The target was a DUF4325 domain-containing protein from Clostridium, possibly a single domain of the full protein. Its binding site spanned helices, strands and adjoining loops, and the binder was an antibody Fv.

Target sequence: MKEILVKEVLGVNISAEDAIILKEMMNIDLGNNIVLDFKDIKDVPVAFFSSLLTETICKKGRDYVSEHLVVQNLSDIQAFRRVLLGTSCC

Starting Fv: VH: QVQLVQSGAEVKETGESLNISCKVSGNSSTNYGTSWVRQMPGNGLEWMGRILEYLDYSNYRPSFQGHVTISADKSTSTAYLQWRSLKASDTAMYYCARPPSSTSSDLYRNSAFDIWGQGTMVTVSS VL: EIVMTQSPLTLPVTPGAPASISCRSSQSLVNSDGDNLLDWYLQKPGQSPQLLIYLASNRASGVPDRFSGSGSGTDFTLKISRVEAEDVGVYYCMQRVNGYDFGQGTRLEIK

Here is the predicted structure of the unmutated complex.
Amino acid sequence: MKEILVKEVLGVNISAEDAIILKEMMNIDLGNNIVLDFKDIKDVPVAFFSSLLTETICKKGRDYVSEHLVVQNLSDIQAFRRVLLGTSCC
Amino acid sequence: QVQLVQSGAEVKETGESLNISCKVSGNSSTNYGTSWVRQMPGNGLEWMGRILEYLDYSNYRPSFQGHVTISADKSTSTAYLQWRSLKASDTAMYYCARPPSSTSSDLYRNSAFDIWGQGTMVTVSS
Amino acid sequence: EIVMTQSPLTLPVTPGAPASISCRSSQSLVNSDGDNLLDWYLQKPGQSPQLLIYLASNRASGVPDRFSGSGSGTDFTLKISRVEAEDVGVYYCMQRVNGYDFGQGTRLEIK
Repeated sequence: MKEILVKEVLGVNISAEDAIILKEMMNIDLGNNIVLDFKDIKDVPVAFFSSLLTETICKKGRDYVSEHLVVQNLSDIQAFRRVLLGTSCC
Repeated sequence: QVQLVQSGAEVKETGESLNISCKVSGNSSTNYGTSWVRQMPGNGLEWMGRILEYLDYSNYRPSFQGHVTISADKSTSTAYLQWRSLKASDTAMYYCARPPSSTSSDLYRNSAFDIWGQGTMVTVSS
Repeated sequence: EIVMTQSPLTLPVTPGAPASISCRSSQSLVNSDGDNLLDWYLQKPGQSPQLLIYLASNRASGVPDRFSGSGSGTDFTLKISRVEAEDVGVYYCMQRVNGYDFGQGTRLEIK
């Protein structure tokens, strides 16, 4: 299991494009368990979570992602929930 | 310290509904979820499913999908296992279990089921 | 679903003797960080299960040091260096790579 303090990797100003950096570190689709800690980050856009998770959700399913990814200290958990539960894989 | 306190034993008939509860006491993170584990008489442990309370999201072992509902009420720190129509094969001991809360570097250790409820015996007569 | 196979299913042991319980998985339990996502639980008679060992080899808080876990990949072992009467119960391995699957259990008995 790997704990990632997001501010140490991306700083406190998060854009959707920053997701690529974390995606390469996480390796969730190889069985890693990840905790993302958003301590001291005020705003995380929904598009960040879309960029981060959509491929894995489509490849492995949302149950898999919910088992391998825990989010902590996120100011708006609904941004994460919306992507995890609402992603459509056409 | 975190404790899981389950509702009392139930004696029911086939076809009845049932809702058993698991109350979390003490300080606890909901991010790791609460699981339900079944133990049929004389048998081993079987994971049924989990509610991730902070996401209001449940997932189930396929054999239980559609047969039970796992839910939670965050305002009372209580998780539920529900049947709409009990079967005789539902006779079993039911445990809730969860990892402890932690933000430390030992998060893998906190993902194991370190905290267990006392169990709820459900007896279903046919 | 990952099939978890324990052996033996019943283990009679003389008090003070060592005991060894095997758990095999149908798939590797190693993640890309090298951690083995395998835990051991003990259910004493009339009690809830309790965590003994997490991540194959780490003792949970309060577990005596006579309990040790080892193994990697698909083969895991729980050892008790010196069995005591309080160790009677059913031992379960559990995987947590994808979902949760328990082994069928090993009942340890004093003979």

All structures and binding changes were predicted computationally, and none was confirmed by measurement. Residues are numbered sequentially along each chain, and each trial was compared with the baseline, the best design up to that point.

Trial 1 combined heavy-chain Y54A and S104E. Tyr54 had hydrogen-bonded to the backbone of target Val71 and packed against Val71 and Ile77, while heavy-chain Ser104 grazed target Glu3. The predicted effect was much weaker binding. The variant could not be placed reliably. Losing the tyrosine contacts was a plausible cause, although the mutations were not separated.

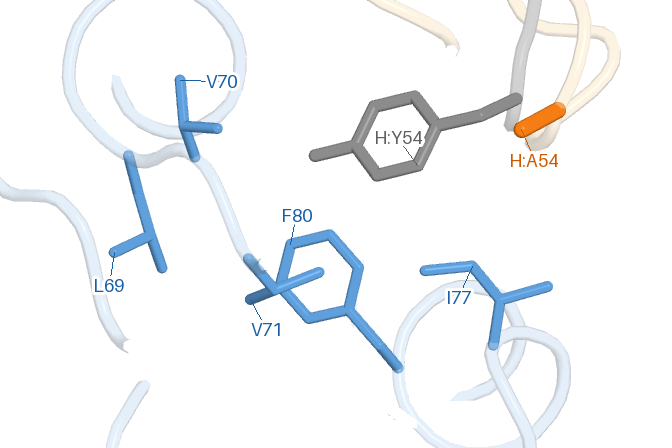
Heavy-chain Y54A is shown with the old side chain in gray, the new in orange, and target residues, including Val71 and Ile77, in blue. These views use one predicted model apiece and draw its polar contacts as dashes; the description keeps to bonds found in a majority of the models.

Trial 2 made heavy-chain L55I, replacing a leucine that lay against target Ile77, Phe80 and Arg81. The variant showed about the same predicted affinity. Isoleucine kept those contacts and the backbone hydrogen bond to Arg81, suggesting that this patch accepted either aliphatic shape.

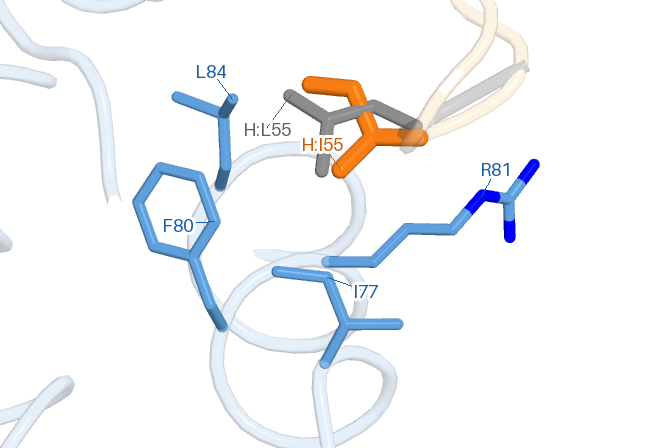
Heavy-chain L55I is shown beside target Ile77, Phe80, Arg81 and Leu84.

Trial 3 introduced heavy-chain Y57R. The tyrosine had contacted target Arg62, Ser66 and Leu85 and hydrogen-bonded to Asp63. Versus the baseline, the variant was predicted to bind far worse. No dependable pose emerged, and a flexible, charged side chain probably substituted poorly for the ring.

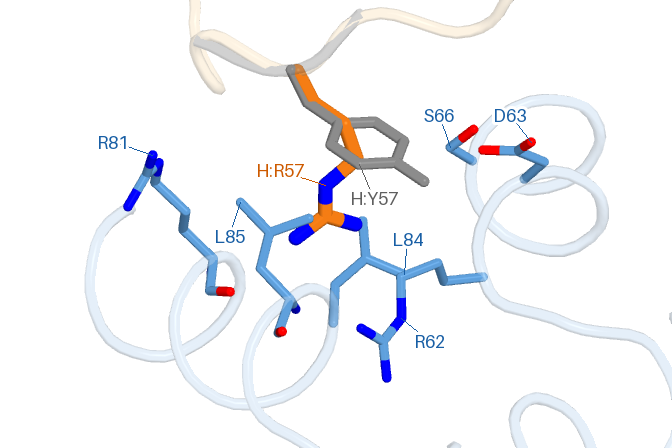
Heavy-chain Y57R is shown with target Arg62, Asp63, Ser66 and Leu85.

Trial 4 replaced the same tyrosine through heavy-chain Y57Q. The mutation was predicted to weaken binding greatly, again leaving the pose uncertain. Glutamine is neutral and can form hydrogen bonds, so the missing ring explained both results better than charge did.

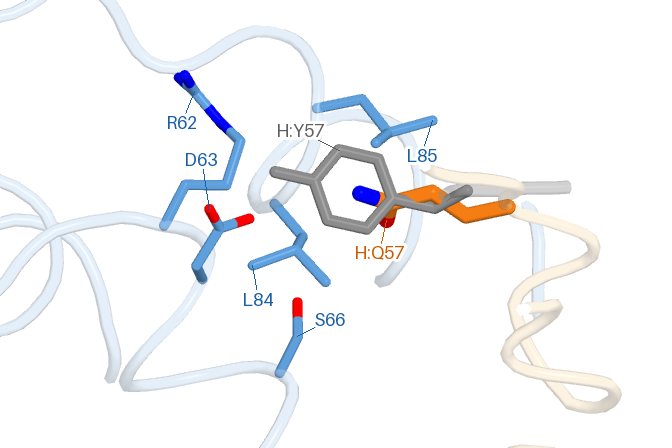
Heavy-chain Y57Q is shown near target Arg62, Asp63, Ser66 and Leu85.

Trial 5 paired heavy-chain Y57L with light-chain D33L, which removed an aspartate in marginal contact with target Met1 and Asn32. The modelled complex was likely much looser than the baseline, and its geometry was unresolved. Hydrophobicity alone apparently could not replace the tyrosine, though the light-chain mutation may have contributed.

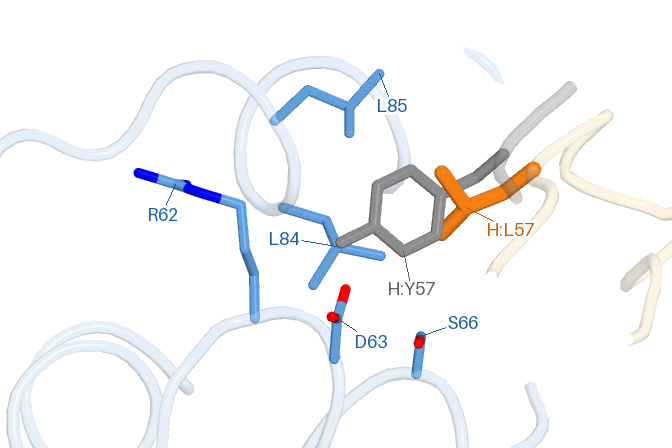
Heavy-chain Y57L is shown with target Arg62, Asp63, Ser66 and Leu85.

Trial 6 tested heavy-chain D106V, at an aspartate without consistent target contact. With this mutation, the Fv was expected to bind more loosely. No reliable pose was obtained, and the contacts did not explain the loss.

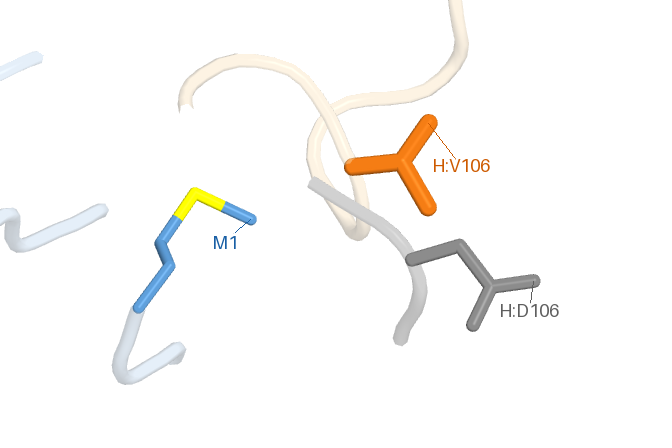
Heavy-chain D106V is shown with target Met1.

Trial 7 made heavy-chain R109P, at an arginine that also lacked stable contact. The likely effect was stronger predicted binding, and the variant became the baseline. Proline packed against target Glu67 and Val70. Heavy-chain Arg50 gained a salt bridge to target Glu67 and lost its hydrogen bond to Ser66, while heavy-chain Asn31 lost its bond to target Val71. The compact ring may have supplied nonpolar contact while restraining CDR-H3.

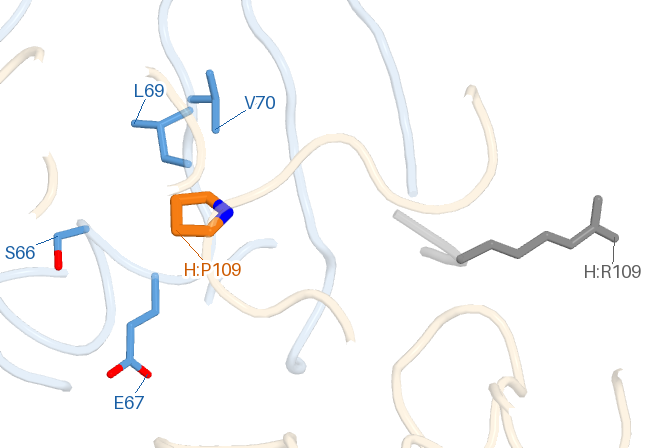
Heavy-chain R109P is shown beside target Ser66, Glu67, Leu69 and Val70.

Trial 8 combined heavy-chain S58A, at a position without steady contact, with light-chain S32G, whose serine now rested against target Leu30. The variant gave a predicted affinity gain and was carried forward. Light-chain Gly32 formed backbone hydrogen bonds to target Leu30 and Asn32, whereas heavy-chain Ala58 only brushed target Asp63. Hydrogen bonds also appeared from heavy-chain Asn59 to target Asp63 and Ser66, and from the light-chain Asp33 backbone to target Asn32. Glycine may have let CDR-L1 fit more closely, but neither mutation was tested alone.

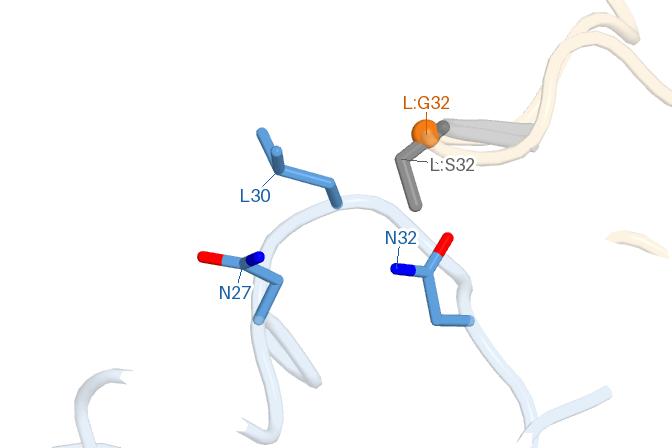
Light-chain S32G is shown with target Asn27, Leu30 and Asn32.

Trial 9 repeated heavy-chain D106V on this baseline, where the aspartate lightly touched target Met1. The variant was predicted to bind about as well as the baseline and was not kept. Valine made no lasting contact, and the earlier penalty apparently depended on the surrounding design.

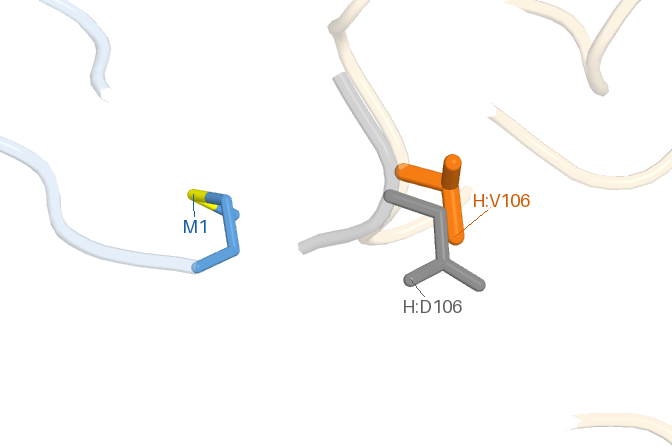
Heavy-chain D106V is shown near target Met1.

Trial 10 introduced heavy-chain S105I, at a serine with no regular partner on the target. The mutation left computed binding essentially unchanged. Isoleucine found no partner either, which probably explained the lack of effect.

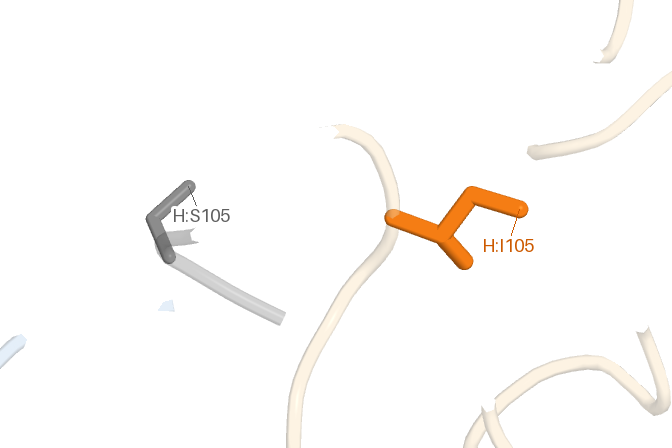
Heavy-chain S105I is shown with no target residue near enough to draw.

Trial 11 combined heavy-chain Y54R and S105W. The tyrosine had bonded to the target Val71 backbone and touched Ile77, while the serine remained unengaged. The complex was predicted to be far looser, and no trustworthy pose was found. Since heavy-chain position 105 had tolerated isoleucine, tyrosine loss was the likelier cause, although the bulkier tryptophan could not be excluded.

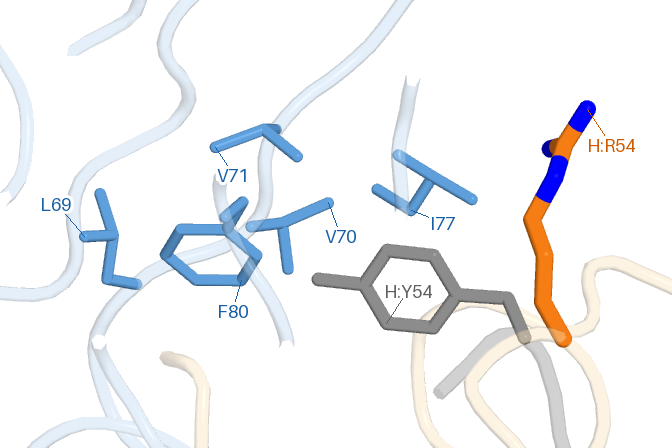
Heavy-chain Y54R is shown with target Val70, Val71, Ile77 and Phe80.

Trial 12 paired heavy-chain Y108I with light-chain Y100I. The first tyrosine had packed against target Met1 and Asn33, and the second had no persistent contact. With these mutations, the Fv was expected to bind more tightly, and both entered the baseline. Heavy-chain Ile108 kept the old contacts and added target Val70, while light-chain Ile100 remained unengaged. Among other shifts, heavy-chain Asn59 moved a hydrogen bond from target Asp63 to Glu67, and light-chain Gly99 lost its bond to that glutamate. Nonpolar packing at target Val70 may have helped, but the gain belonged to the pair.

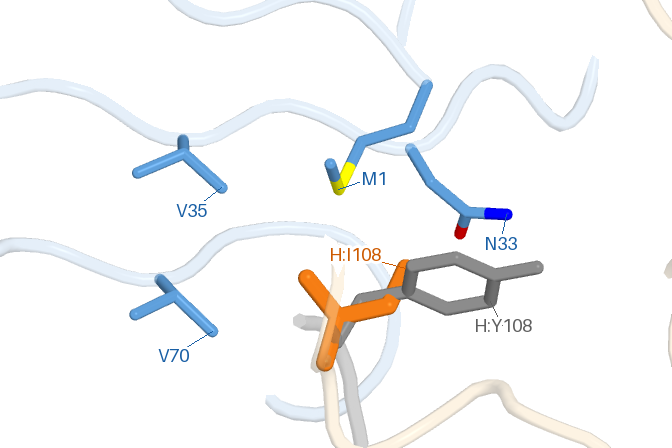
Heavy-chain Y108I is shown beside target Met1, Asn33, Val35 and Val70.

Trial 13 made heavy-chain L52F and D106N. The leucine had touched target Ser66, and the aspartate had no stable contact. The predicted effect was neither stronger nor weaker binding. Phenylalanine also reached target Glu67, and asparagine grazed target Gln72. Heavy-chain Asn59 and Asn110 lost interactions with Glu67 as light-chain Gly99 regained one, so the changes may have cancelled.

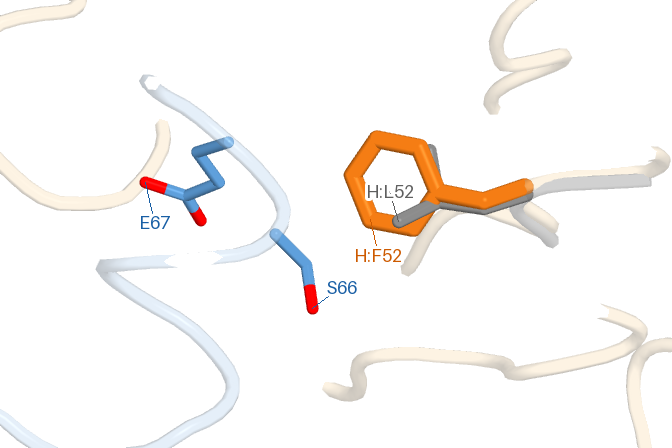
Heavy-chain L52F is shown with target Ser66 and Glu67.

Trial 14 tested light-chain D33G. The aspartate had hydrogen-bonded to target Asn32 through both its backbone and its side chain. The variant showed a predicted affinity loss. Only the backbone bond survived, suggesting that the carboxylate's bond to the target amide mattered, although added loop flexibility was also possible.

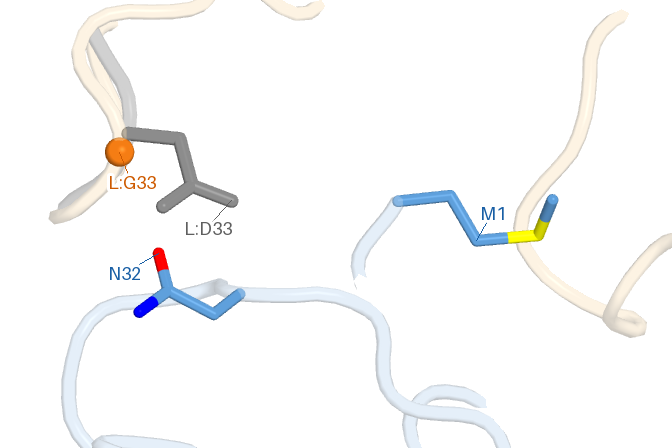
Light-chain D33G is shown near target Met1 and Asn32.

Trial 15 combined heavy-chain I108F with light-chain N98R. The isoleucine had contacted target Met1, Asn33 and Val70, and the asparagine target Tyr64. Versus the baseline, the variant was predicted to bind about equally well and was not retained. Phenylalanine additionally reached target Ile34, Val35 and His68. Arginine hydrogen-bonded to the target Lys60 backbone but brought two positive charges together, and that repulsion may have offset the broader packing.

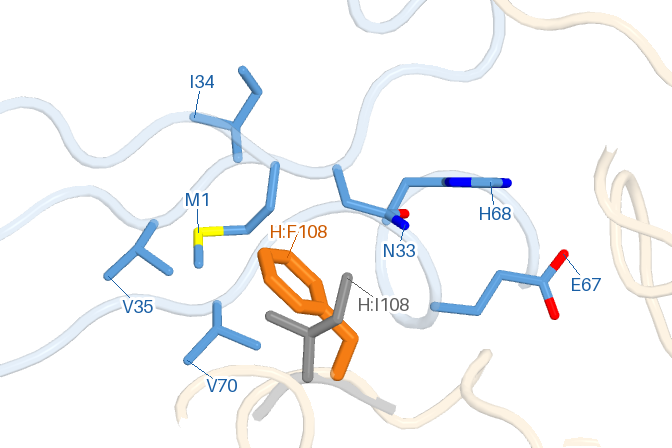
Heavy-chain I108F is shown with target Met1, Asn33, Val35, His68 and Val70.

Trial 16 paired heavy-chain Y54F and P109T. The tyrosine had bonded to the target Val71 backbone and touched Ile77, while the proline lay against target Glu67 and Val70. Together the mutations weakened predicted binding. Phenylalanine kept the Ile77 contact but lacked the hydroxyl for the hydrogen bond, and threonine exchanged proline's packing for a bond to the target Glu67 backbone. Either change could have been responsible.

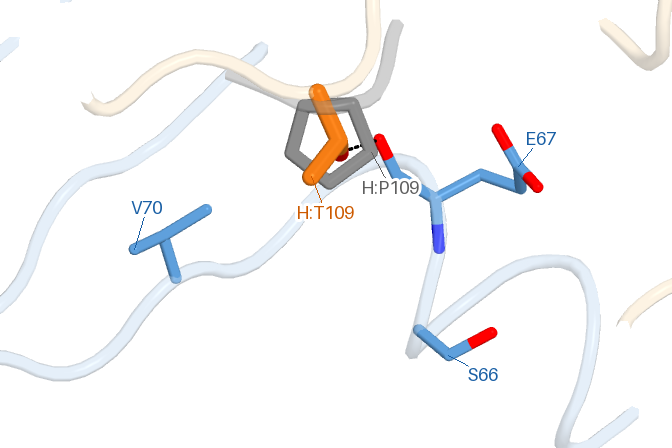
Heavy-chain P109T is shown beside target Ser66, Glu67 and Val70.

The best design came from trial 12 and carried heavy-chain S58A, Y108I and R109P with light-chain S32G and Y100I. It was predicted to bind far better than the starting Fv, with moderate confidence in the modelled interface.

Final Fv: VH: QVQLVQSGAEVKETGESLNISCKVSGNSSTNYGTSWVRQMPGNGLEWMGRILEYLDYANYRPSFQGHVTISADKSTSTAYLQWRSLKASDTAMYYCARPPSSTSSDLIPNSAFDIWGQGTMVTVSS VL: EIVMTQSPLTLPVTPGAPASISCRSSQSLVNGDGDNLLDWYLQKPGQSPQLLIYLASNRASGVPDRFSGSGSGTDFTLKISRVEAEDVGVYYCMQRVNGIDFGQGTRLEIK

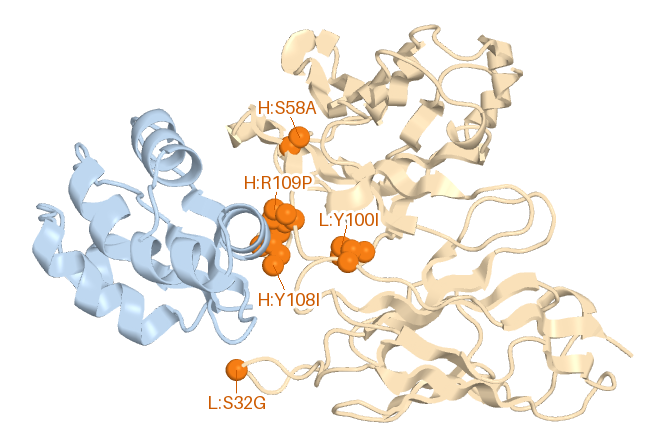
The final complex is shown with the target in pale blue, the binder in pale orange, and side chains that differ from the start as orange spheres.

Overall, the predictions favored two heavy-chain tyrosines: Tyr57 for packing and a hydrogen bond to target Asp63, and Tyr54, tested only in paired mutations, for contact with target Ile77 and the Val71 backbone. Heavy-chain position 55 accepted leucine or isoleucine. Around target Val70, they favored heavy-chain Pro109 and, less certainly, a nonpolar side chain at heavy-chain position 108. Heavy-chain Arg50 and Asn59, never varied, supplied polar partners for the acidic patch of target Asp63 and Glu67. Near target Leu30 and Asn32, the preferred arrangement was a small light-chain Gly32 beside a hydrogen-bonding Asp33.

The predictions argued against replacing either key tyrosine, removing the light-chain Asp33 side chain and, tentatively, placing positive charge beside target Lys60. Hydrophobic residues at the peripheral heavy-chain positions 105 and 106 brought no predicted benefit.